# Fitting a minibinder to a Portiera sulfurtransferase

The target is a sulfurtransferase from *Candidatus* Portiera aleyrodidarum, or possibly one domain of that protein. Its binding site spans helices and loops, mixing methionine, isoleucine, leucine and tyrosine with small polar side chains and lysines.

Target sequence: MKNKKKIILINKKYIELDSEGYLKYVNDWNPYVGHELAYKEGRKLLSSHWEIILLLRKFYYKYKISPTMIPLINEIKQINYKKGNSIYLLKLFTSKTLESPARIAARIAGLPKPKYCI

Starting minibinder, 76 residues long: SPKEELIDMGLEAILDASDATAAKVLQGKMTKKDALKQVRALLDIASKMPGKSRKEVAQHNRDLIKEIKADPPPNN

Folding the sequences together gives this model.
């Protein structure tokens, strides 16, 4: 029964997810929700993860879209050029299914699924 | 246009395949030698595709080749 629901309960508030596990309403997100979304995927968020998650939310409020890998890498380069690369992101957001780090990070950040690399 | 959208989806698929190849190296599922061969093949495909984003995808793969080469081997 729980595996069929697209609603999770966090701090006595029901939070809606779409069928792919992305938050349905961007404004339902706070860092506690972010922690719980990551926890449900078996992920522990370190400061390096939070840096990317918060950068993604800033990007979203500015541009109203979630970045794919190329724009995400470019944004990271603006803050720390050495971290703006695929290997860094792949190490932070590992995936047994080889899912893109940009998709994983957006899901945890409570943002829409990134569409198209460009 | 629907044709431009299909081209962009194809370029995204190439980028995703290249990043996935790098992920296999990090997970110990592929050697660097094999991964570089595959990323170079994907670079060649992207360079021959139409679409204005082909240059960005090709550059991403050139950068990825450098990143795979520079990544230190795991300690034994």
């Amino acid at each position: 029964m729980k595996n069929k629901k697209k609603i999770i309960l966090i701090n006595k508030k029901y939070i809606e997810l779409d069928s792919e596990g992305y938050l349905k309403y961007v404004n339902d997100w706070n860092p506690y929700v972010g922690h719980e979304l990551a926890y449900k995927e078996g992920r522990k968020l370190l400061s390096s993860h939070w840096e990317i998650i918060l950068l993604l939310r800033k990007f979203y409020y500015k541009y109203k879209i979630s970045p794919t890998m190329i724009p995400l890498i470019n944004e990271i380069k603006q803050i720390n050029y050495k971290k703006g690369n695929s290997i860094y992101l792949l190490k932070l957001f590992t995936s047994k299914t080889l899912e893109s780090p940009a998709r994983i990070a957006a899901r945890i950040a409570g943002l829409p699924k990134p569409k198209y690399c460009i | 246009s629907p044709k431009e959208e299909l081209i962009d989806m194809g370029l995204e698929a190439i980028l995703d395949a290249s990043d996935a190849t790098a992920a296999k190296v990090l997970q110990g599922k592929m050697t660097k030698k094999d991964a570089l061969k595959q990323v170079r093949a994907l670079l060649d495909i992207a360079s021959k595709m139409p679409g204005k984003s082909r240059k960005e995808v090709a550059q991403h793969n050139r950068d990825l080749i450098k990143e795979i080469k520079a990544d230190p081997p795991p300690n034994n």

All structures and binding effects described here are computed, and none has been measured. Each mutant is built on the best design so far, the incumbent, and compared with it. Its swaps carry forward only if it becomes the new incumbent.

## The binder's first and third helices

The mutant p.Asp19Tyr/p.Gln27Asn is predicted to bind worse than the starting design. In binder helix 1, Asp19 hydrogen-bonds to target Ser86, and Gln27 to the backbone of target Ser95. Tyrosine instead rests against target Met69 and Ser86, while the shorter asparagine hardly reaches the target. Binder His60 also loses its bond to Ser86. The new packing probably fails to repay these lost bonds, though neither swap is tested alone.

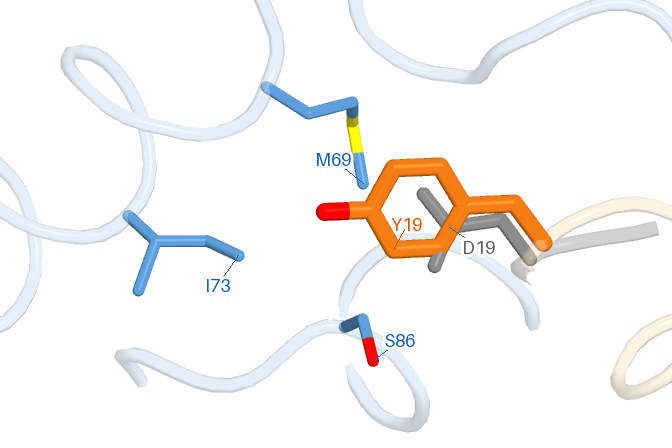
The p.Asp19Tyr swap beside target Met69, Ile73 and Ser86, with the old side chain in gray, the new one in orange and target residues in blue. Here and below, any dashes link polar atoms that lie close in one sampled model; some don't hold up in repeat predictions, and the text doesn't count them.

With p.Glu56Asp, in helix 3, predicted affinity increases, and this mutant becomes the incumbent. The side chain keeps its negative charge and shortens by one carbon. Both versions only graze target Ile70, so the contacts do not explain the gain.

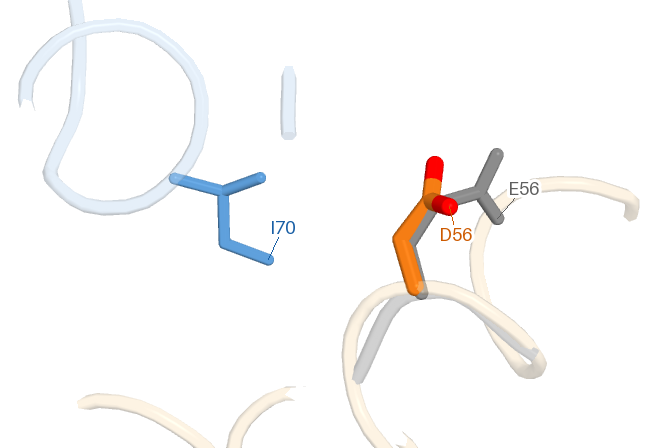
The p.Glu56Asp swap next to target Ile70.

The pair p.Met9Ile/p.Ile68Phe scores below the incumbent. Binder position 9, in helix 1, lies against target Tyr116 before and after, and position 68, in helix 3, still only brushes target Ile87. Binder Glu67 loses its hydrogen bond to the backbone of target Ser86. A branched isoleucine or a bulky ring may sit less comfortably in these helices, but the cause is unclear.

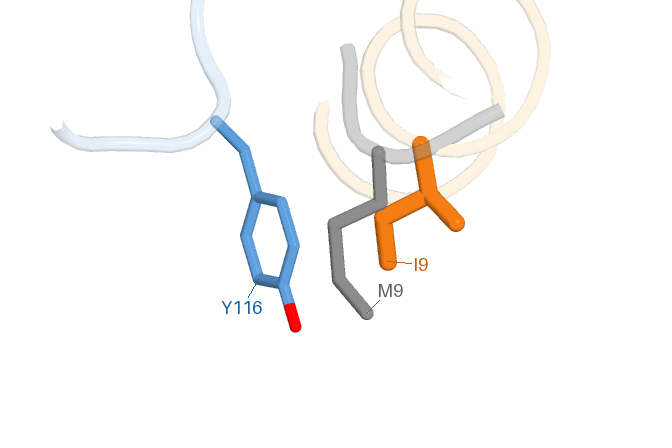
The p.Met9Ile swap with target Tyr116.

## Around target Ile87 and Tyr116

For p.Asp71Leu, predicted affinity is far higher, and the swap is carried forward. In the loop after binder helix 3, Asp71 forms a salt bridge with target Lys91. Leucine gives that up and settles against target Ile87. Exposed salt bridges often contribute little because water competes for both charges, so covering a hydrophobic side chain is plausibly the better trade. Binder Glu67 loses its bond to target Ser86 here too, which suggests that bond is dispensable.

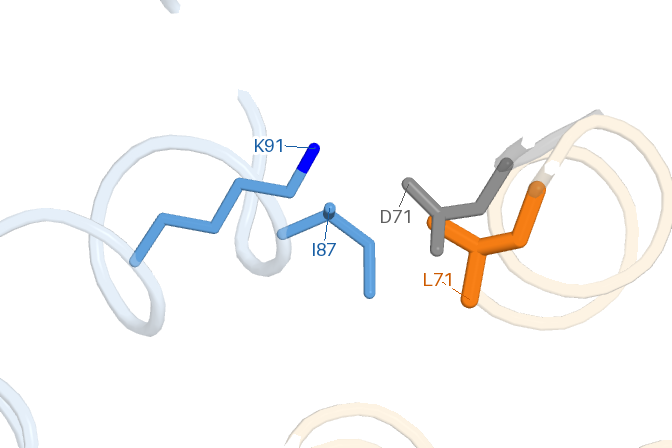
The p.Asp71Leu swap near target Ile87 and Lys91.

The swap p.Asp8Glu leaves predicted affinity about the same, and the incumbent stays. Binder Asp8, early in helix 1, only skims target Tyr116 and Cys117, and glutamate finds no lasting partner. With the charge unchanged and so little contact at stake, the extra length seems unimportant.

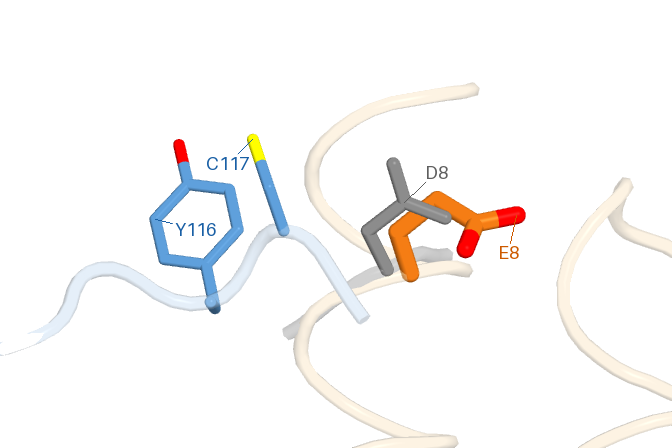
The p.Asp8Glu swap alongside target Tyr116 and Cys117.

The mutant p.Leu26Phe is predicted to destabilize the complex greatly. Binder Leu26, late in helix 1, nestles against target Ile87, Leu90 and Lys91, and phenylalanine meets the same residues. Nearby, binder Asp19 gains contact with target Leu90, but binder Gln27 loses its bond to the backbone of target Ser95. The larger, flat ring probably shifts this end of the helix, suggesting that the patch is sensitive to shape as well as hydrophobicity.

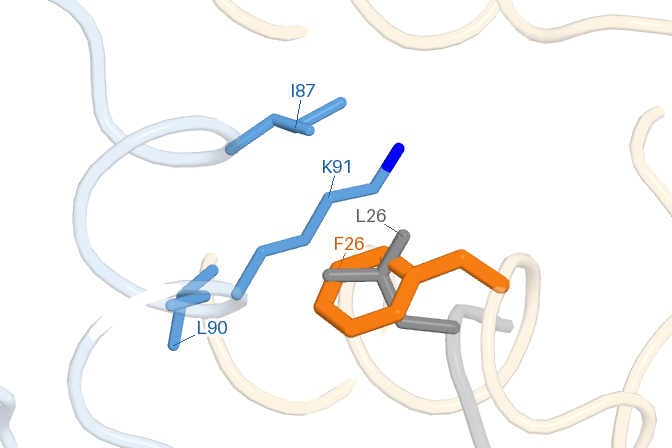
The p.Leu26Phe swap among target Ile87, Leu90 and Lys91.

## Target Ile70, Ser86 and Arg103

Predicted affinity decreases sharply with p.His60Asn. From binder helix 3, His60 both leans on target Ile70 and hydrogen-bonds to target Ser86. Asparagine preserves the bond but not the packing. Although binder Asp56 now meets Ile70, binder Leu15 loses target Met69, and the salt bridges from binder Glu12 and Asp16 to target Arg103 disappear. The histidine ring may therefore help seat both helices.

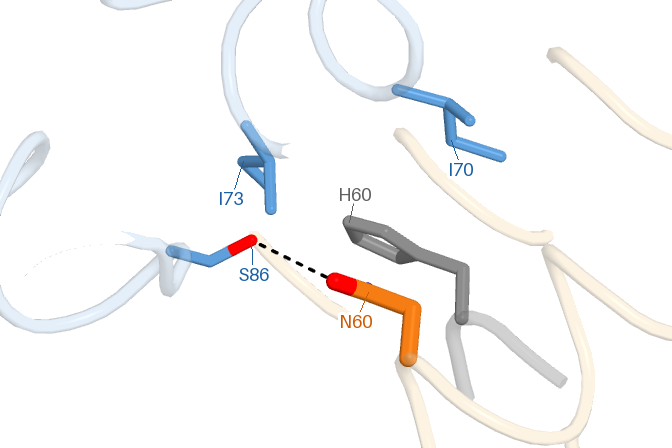
The p.His60Asn swap with target Ile70, Ile73 and Ser86.

The double mutant p.Glu12Phe/p.His60Val scores far below the incumbent. Phenylalanine at binder position 12, in helix 1, keeps contact with target Tyr116 and adds target Ile70, but cannot replace the salt bridge to target Arg103. Binder Val60 scarcely reaches the target and has no side-chain group to bond with Ser86. The result fits a need for histidine at 60, although either swap could contribute.

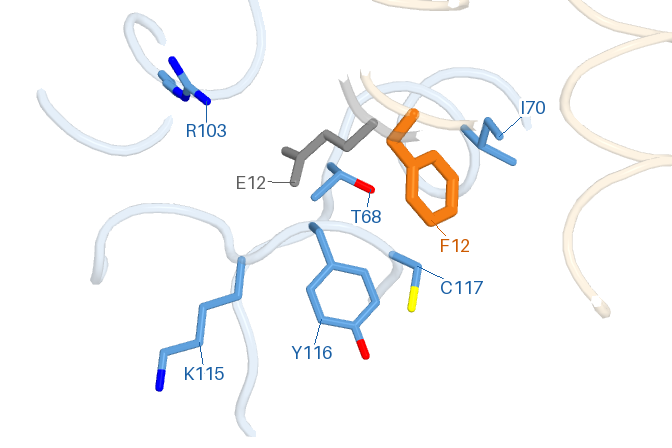
The p.Glu12Phe swap amid target residues including Ile70, Arg103 and Tyr116.

## The binder's N-terminus and helical face

With p.Pro2Ser, the design scores about level with the incumbent, and the swap is not kept. Neither residue makes a lasting target contact from the start of binder helix 1. Proline restricts the backbone much more than serine does, but that appears to matter little at this tip.

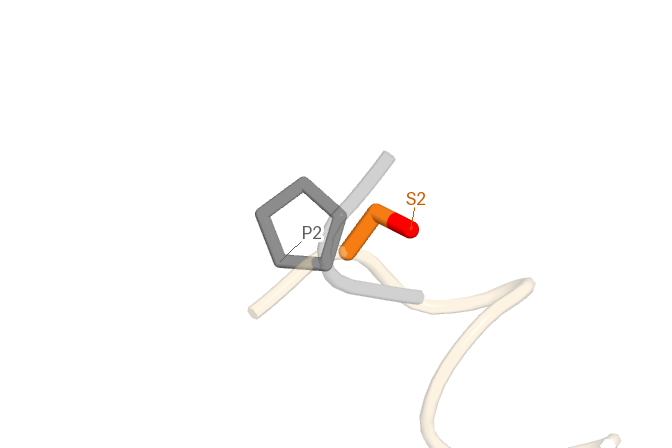
The p.Pro2Ser swap, with no target residue near enough to draw.

Predicted affinity is lower for p.Lys24Ala/p.Glu67Asn. Binder Lys24 lies against target Leu98, a contact that alanine loses. In helix 3, binder Glu67 touches target Asn85 and Ile87, whereas asparagine retains only Asn85. A salt bridge appears between binder Asp63 and target Lys77 as the one between binder Glu12 and target Arg103 vanishes. Long charged side chains also offer nonpolar carbon, and shortening them may uncover hydrophobic target surface.

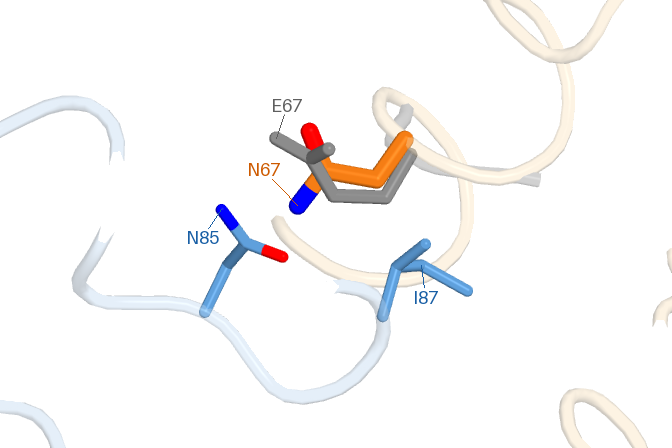
The p.Glu67Asn swap beside target Asn85 and Ile87.

The mutant p.Leu15Lys is predicted to bind far worse. Binder Leu15, midway along helix 1, sits against target Met69 and Ile70. The lysine version cannot be placed reliably on the target, so its contacts are unknown. A likely difficulty is the cost of pulling a charged group out of water and onto hydrophobic side chains.

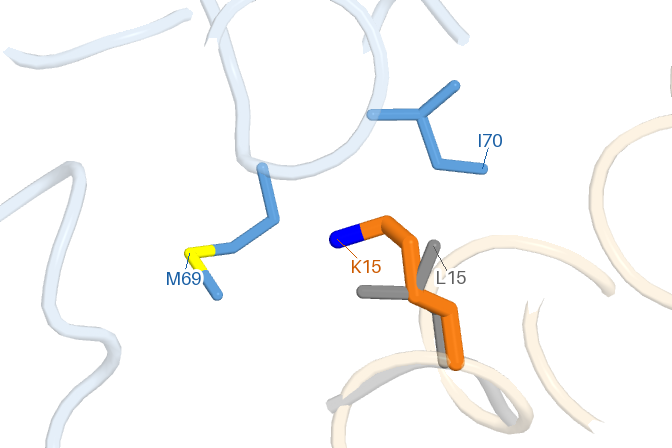
The p.Leu15Lys swap with target Met69 and Ile70.

For p.Glu67Tyr, predicted affinity is far lower. Binder Glu67 fits against target Asn85 and Ile87, but with tyrosine there is no trustworthy arrangement of the complex to inspect. The rigid ring may be too bulky for a space that accommodates flexible glutamate, though no contacts are available to support that idea.

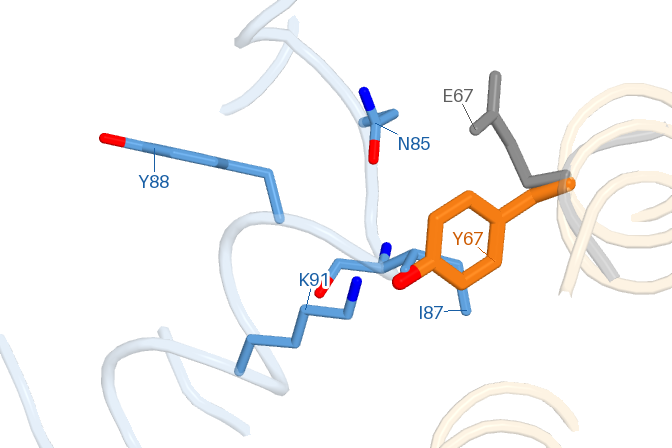
The p.Glu67Tyr mutant laid onto the earlier design's pose, near target Asn85, Ile87, Tyr88 and Lys91.

## Binder helix 1 and the target's loops

The combination p.Glu12Met/p.Ala23Phe is predicted to destabilize the complex severely. Binder Met12 touches target Ile118, giving up glutamate's contacts with target Arg103 and Tyr116. Binder Ala23 touches target Leu90, and phenylalanine extends that to target Thr94. Meanwhile, binder Lys24 loses target Leu98 and binder Leu26 loses Leu90. The ring could be crowding its neighbors, but its effect cannot be separated from the methionine's.

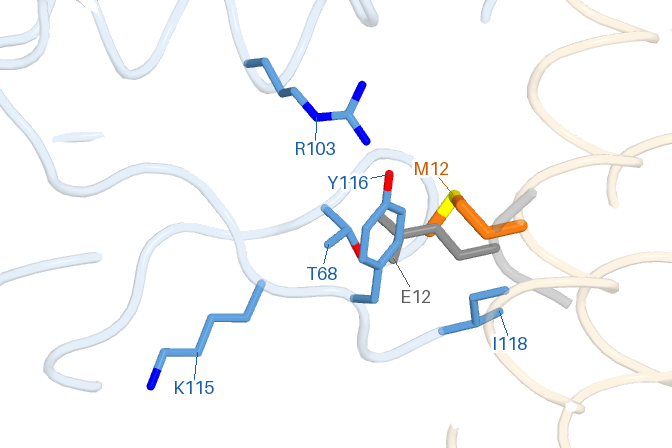
The p.Glu12Met swap among target residues including Arg103, Tyr116 and Ile118.

The mutant p.Lys3Gln scores below the incumbent. Neither side chain holds a target contact from this early position in helix 1, and the only contact change is that binder Glu12 now meets target Ile118. The swap removes a positive charge, but the interface offers no clear explanation.

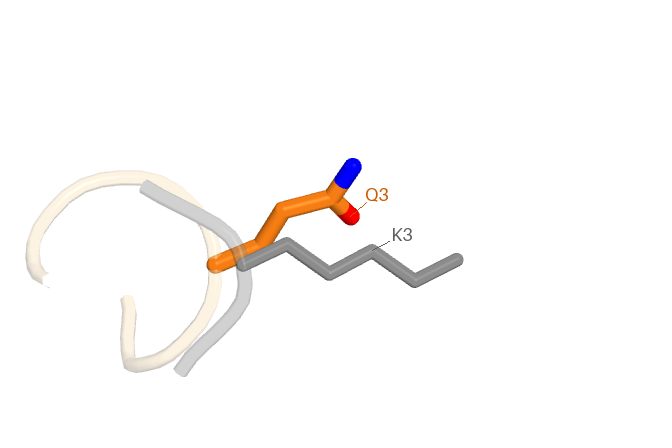
The p.Lys3Gln swap, with no target residue close enough to show.

With p.Leu6Met/p.Ala23Asp, predicted affinity decreases steeply. Binder position 6 has no stable target partner as leucine or methionine. At binder position 23, alanine's contact with target Leu90 gives way to an aspartate lying against both target Leu90 and Leu98. Leucines cannot compensate a carboxylate for the water it loses, making aspartate the likelier cause, although it is not tested alone.

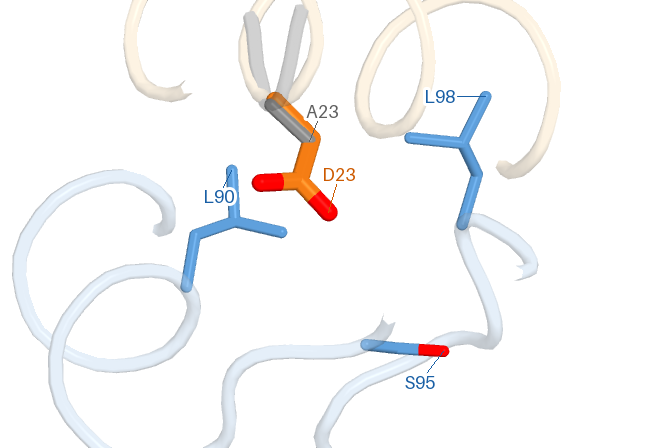
The p.Ala23Asp swap next to target Leu90, Ser95 and Leu98.

The mutant p.Leu15Val/p.Ala23Leu is predicted to bind better, and both swaps pass into the new incumbent. Binder Val15 keeps target Ile70 but releases target Met69, while binder Leu23 reaches beyond target Leu90 to Ser95 and Leu98. Contacts shift along the helix: binder Asp8, Glu12 and Asp19 gain packing against target Tyr116, Thr68 and Leu90, respectively. Glu12 loses its bridge to target Arg103, and binder Leu26 loses Leu90. Leucine plausibly fills this hydrophobic patch without aspartate's charge or phenylalanine's bulk, but the gain belongs to the pair.

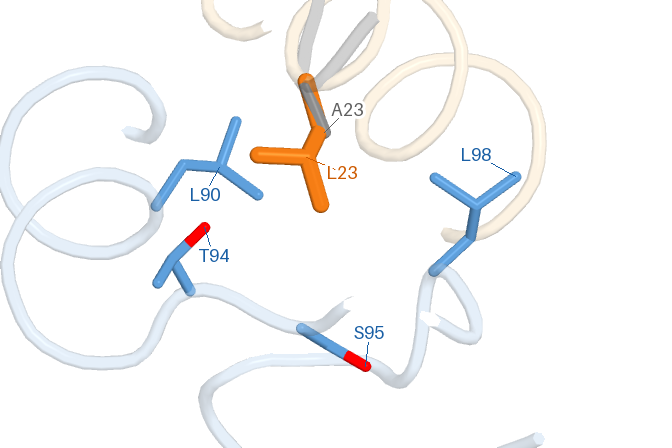
The p.Ala23Leu swap with target Leu90, Thr94, Ser95 and Leu98.

Predicted affinity is essentially unchanged by p.Glu12Arg, so the incumbent stands. Binder Glu12 rests against target Thr68 and Tyr116. Arginine touches target Thr68 and Cys117 and hydrogen-bonds to the Tyr116 backbone. Elsewhere, binder Ser53 gains target Ile118 while binder Asp8 loses Tyr116. Reversing the charge may be tolerated because this incumbent already lacks the salt bridge to target Arg103.

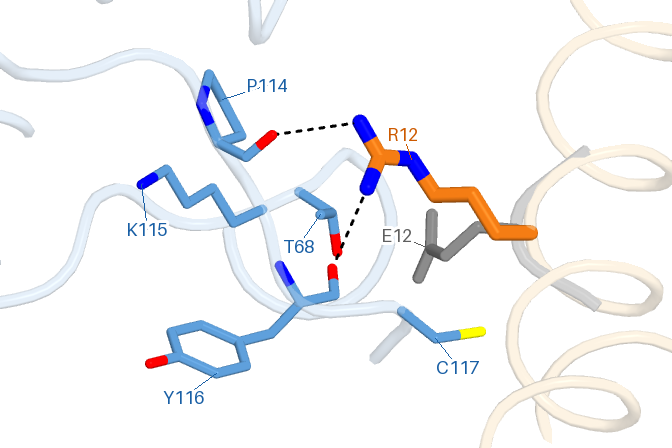
The p.Glu12Arg swap near target residues including Thr68, Tyr116 and Cys117.

## The whole interface

The best design overall carries p.Leu15Val/p.Ala23Leu/p.Glu56Asp/p.Asp71Leu. It is predicted to bind far better than the start, and its interface is modelled with confidence.

Final sequence: SPKEELIDMGLEAIVDASDATALKVLQGKMTKKDALKQVRALLDIASKMPGKSRKDVAQHNRDLIKEIKALPPPNN

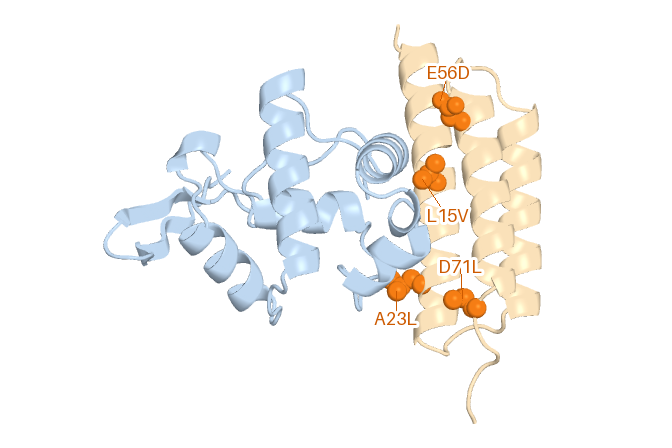
The final complex, with the target in pale blue, the binder in pale orange and side chains that differ from the start as orange spheres.

The predictions favor a binder that covers this target's hydrophobic patches with medium-sized aliphatic side chains. The clearest case is binder Leu71 against target Ile87, even at the cost of a salt bridge. Binder Leu26 suits target Ile87 and Lys91. Binder Leu23, against target Leu90 and Leu98, is favored together with binder Val15, against target Ile70.

Among the binder's polar residues, the predictions favor His60, which combines packing on target Ile70 with a bond to target Ser86, and Asp56, for reasons the contacts leave open. Paired swaps give weaker support for keeping the hydrogen bonds of binder Asp19 and Gln27 and the long side chains of binder Lys24 and Glu67. In the final design, binder position 12 accepts glutamate or arginine.

The binder changes to avoid, by these predictions, are phenylalanine at 26, tyrosine at 67, lysine at 15, smaller replacements for His60 and, less certainly, a negative charge or an aromatic ring at 23.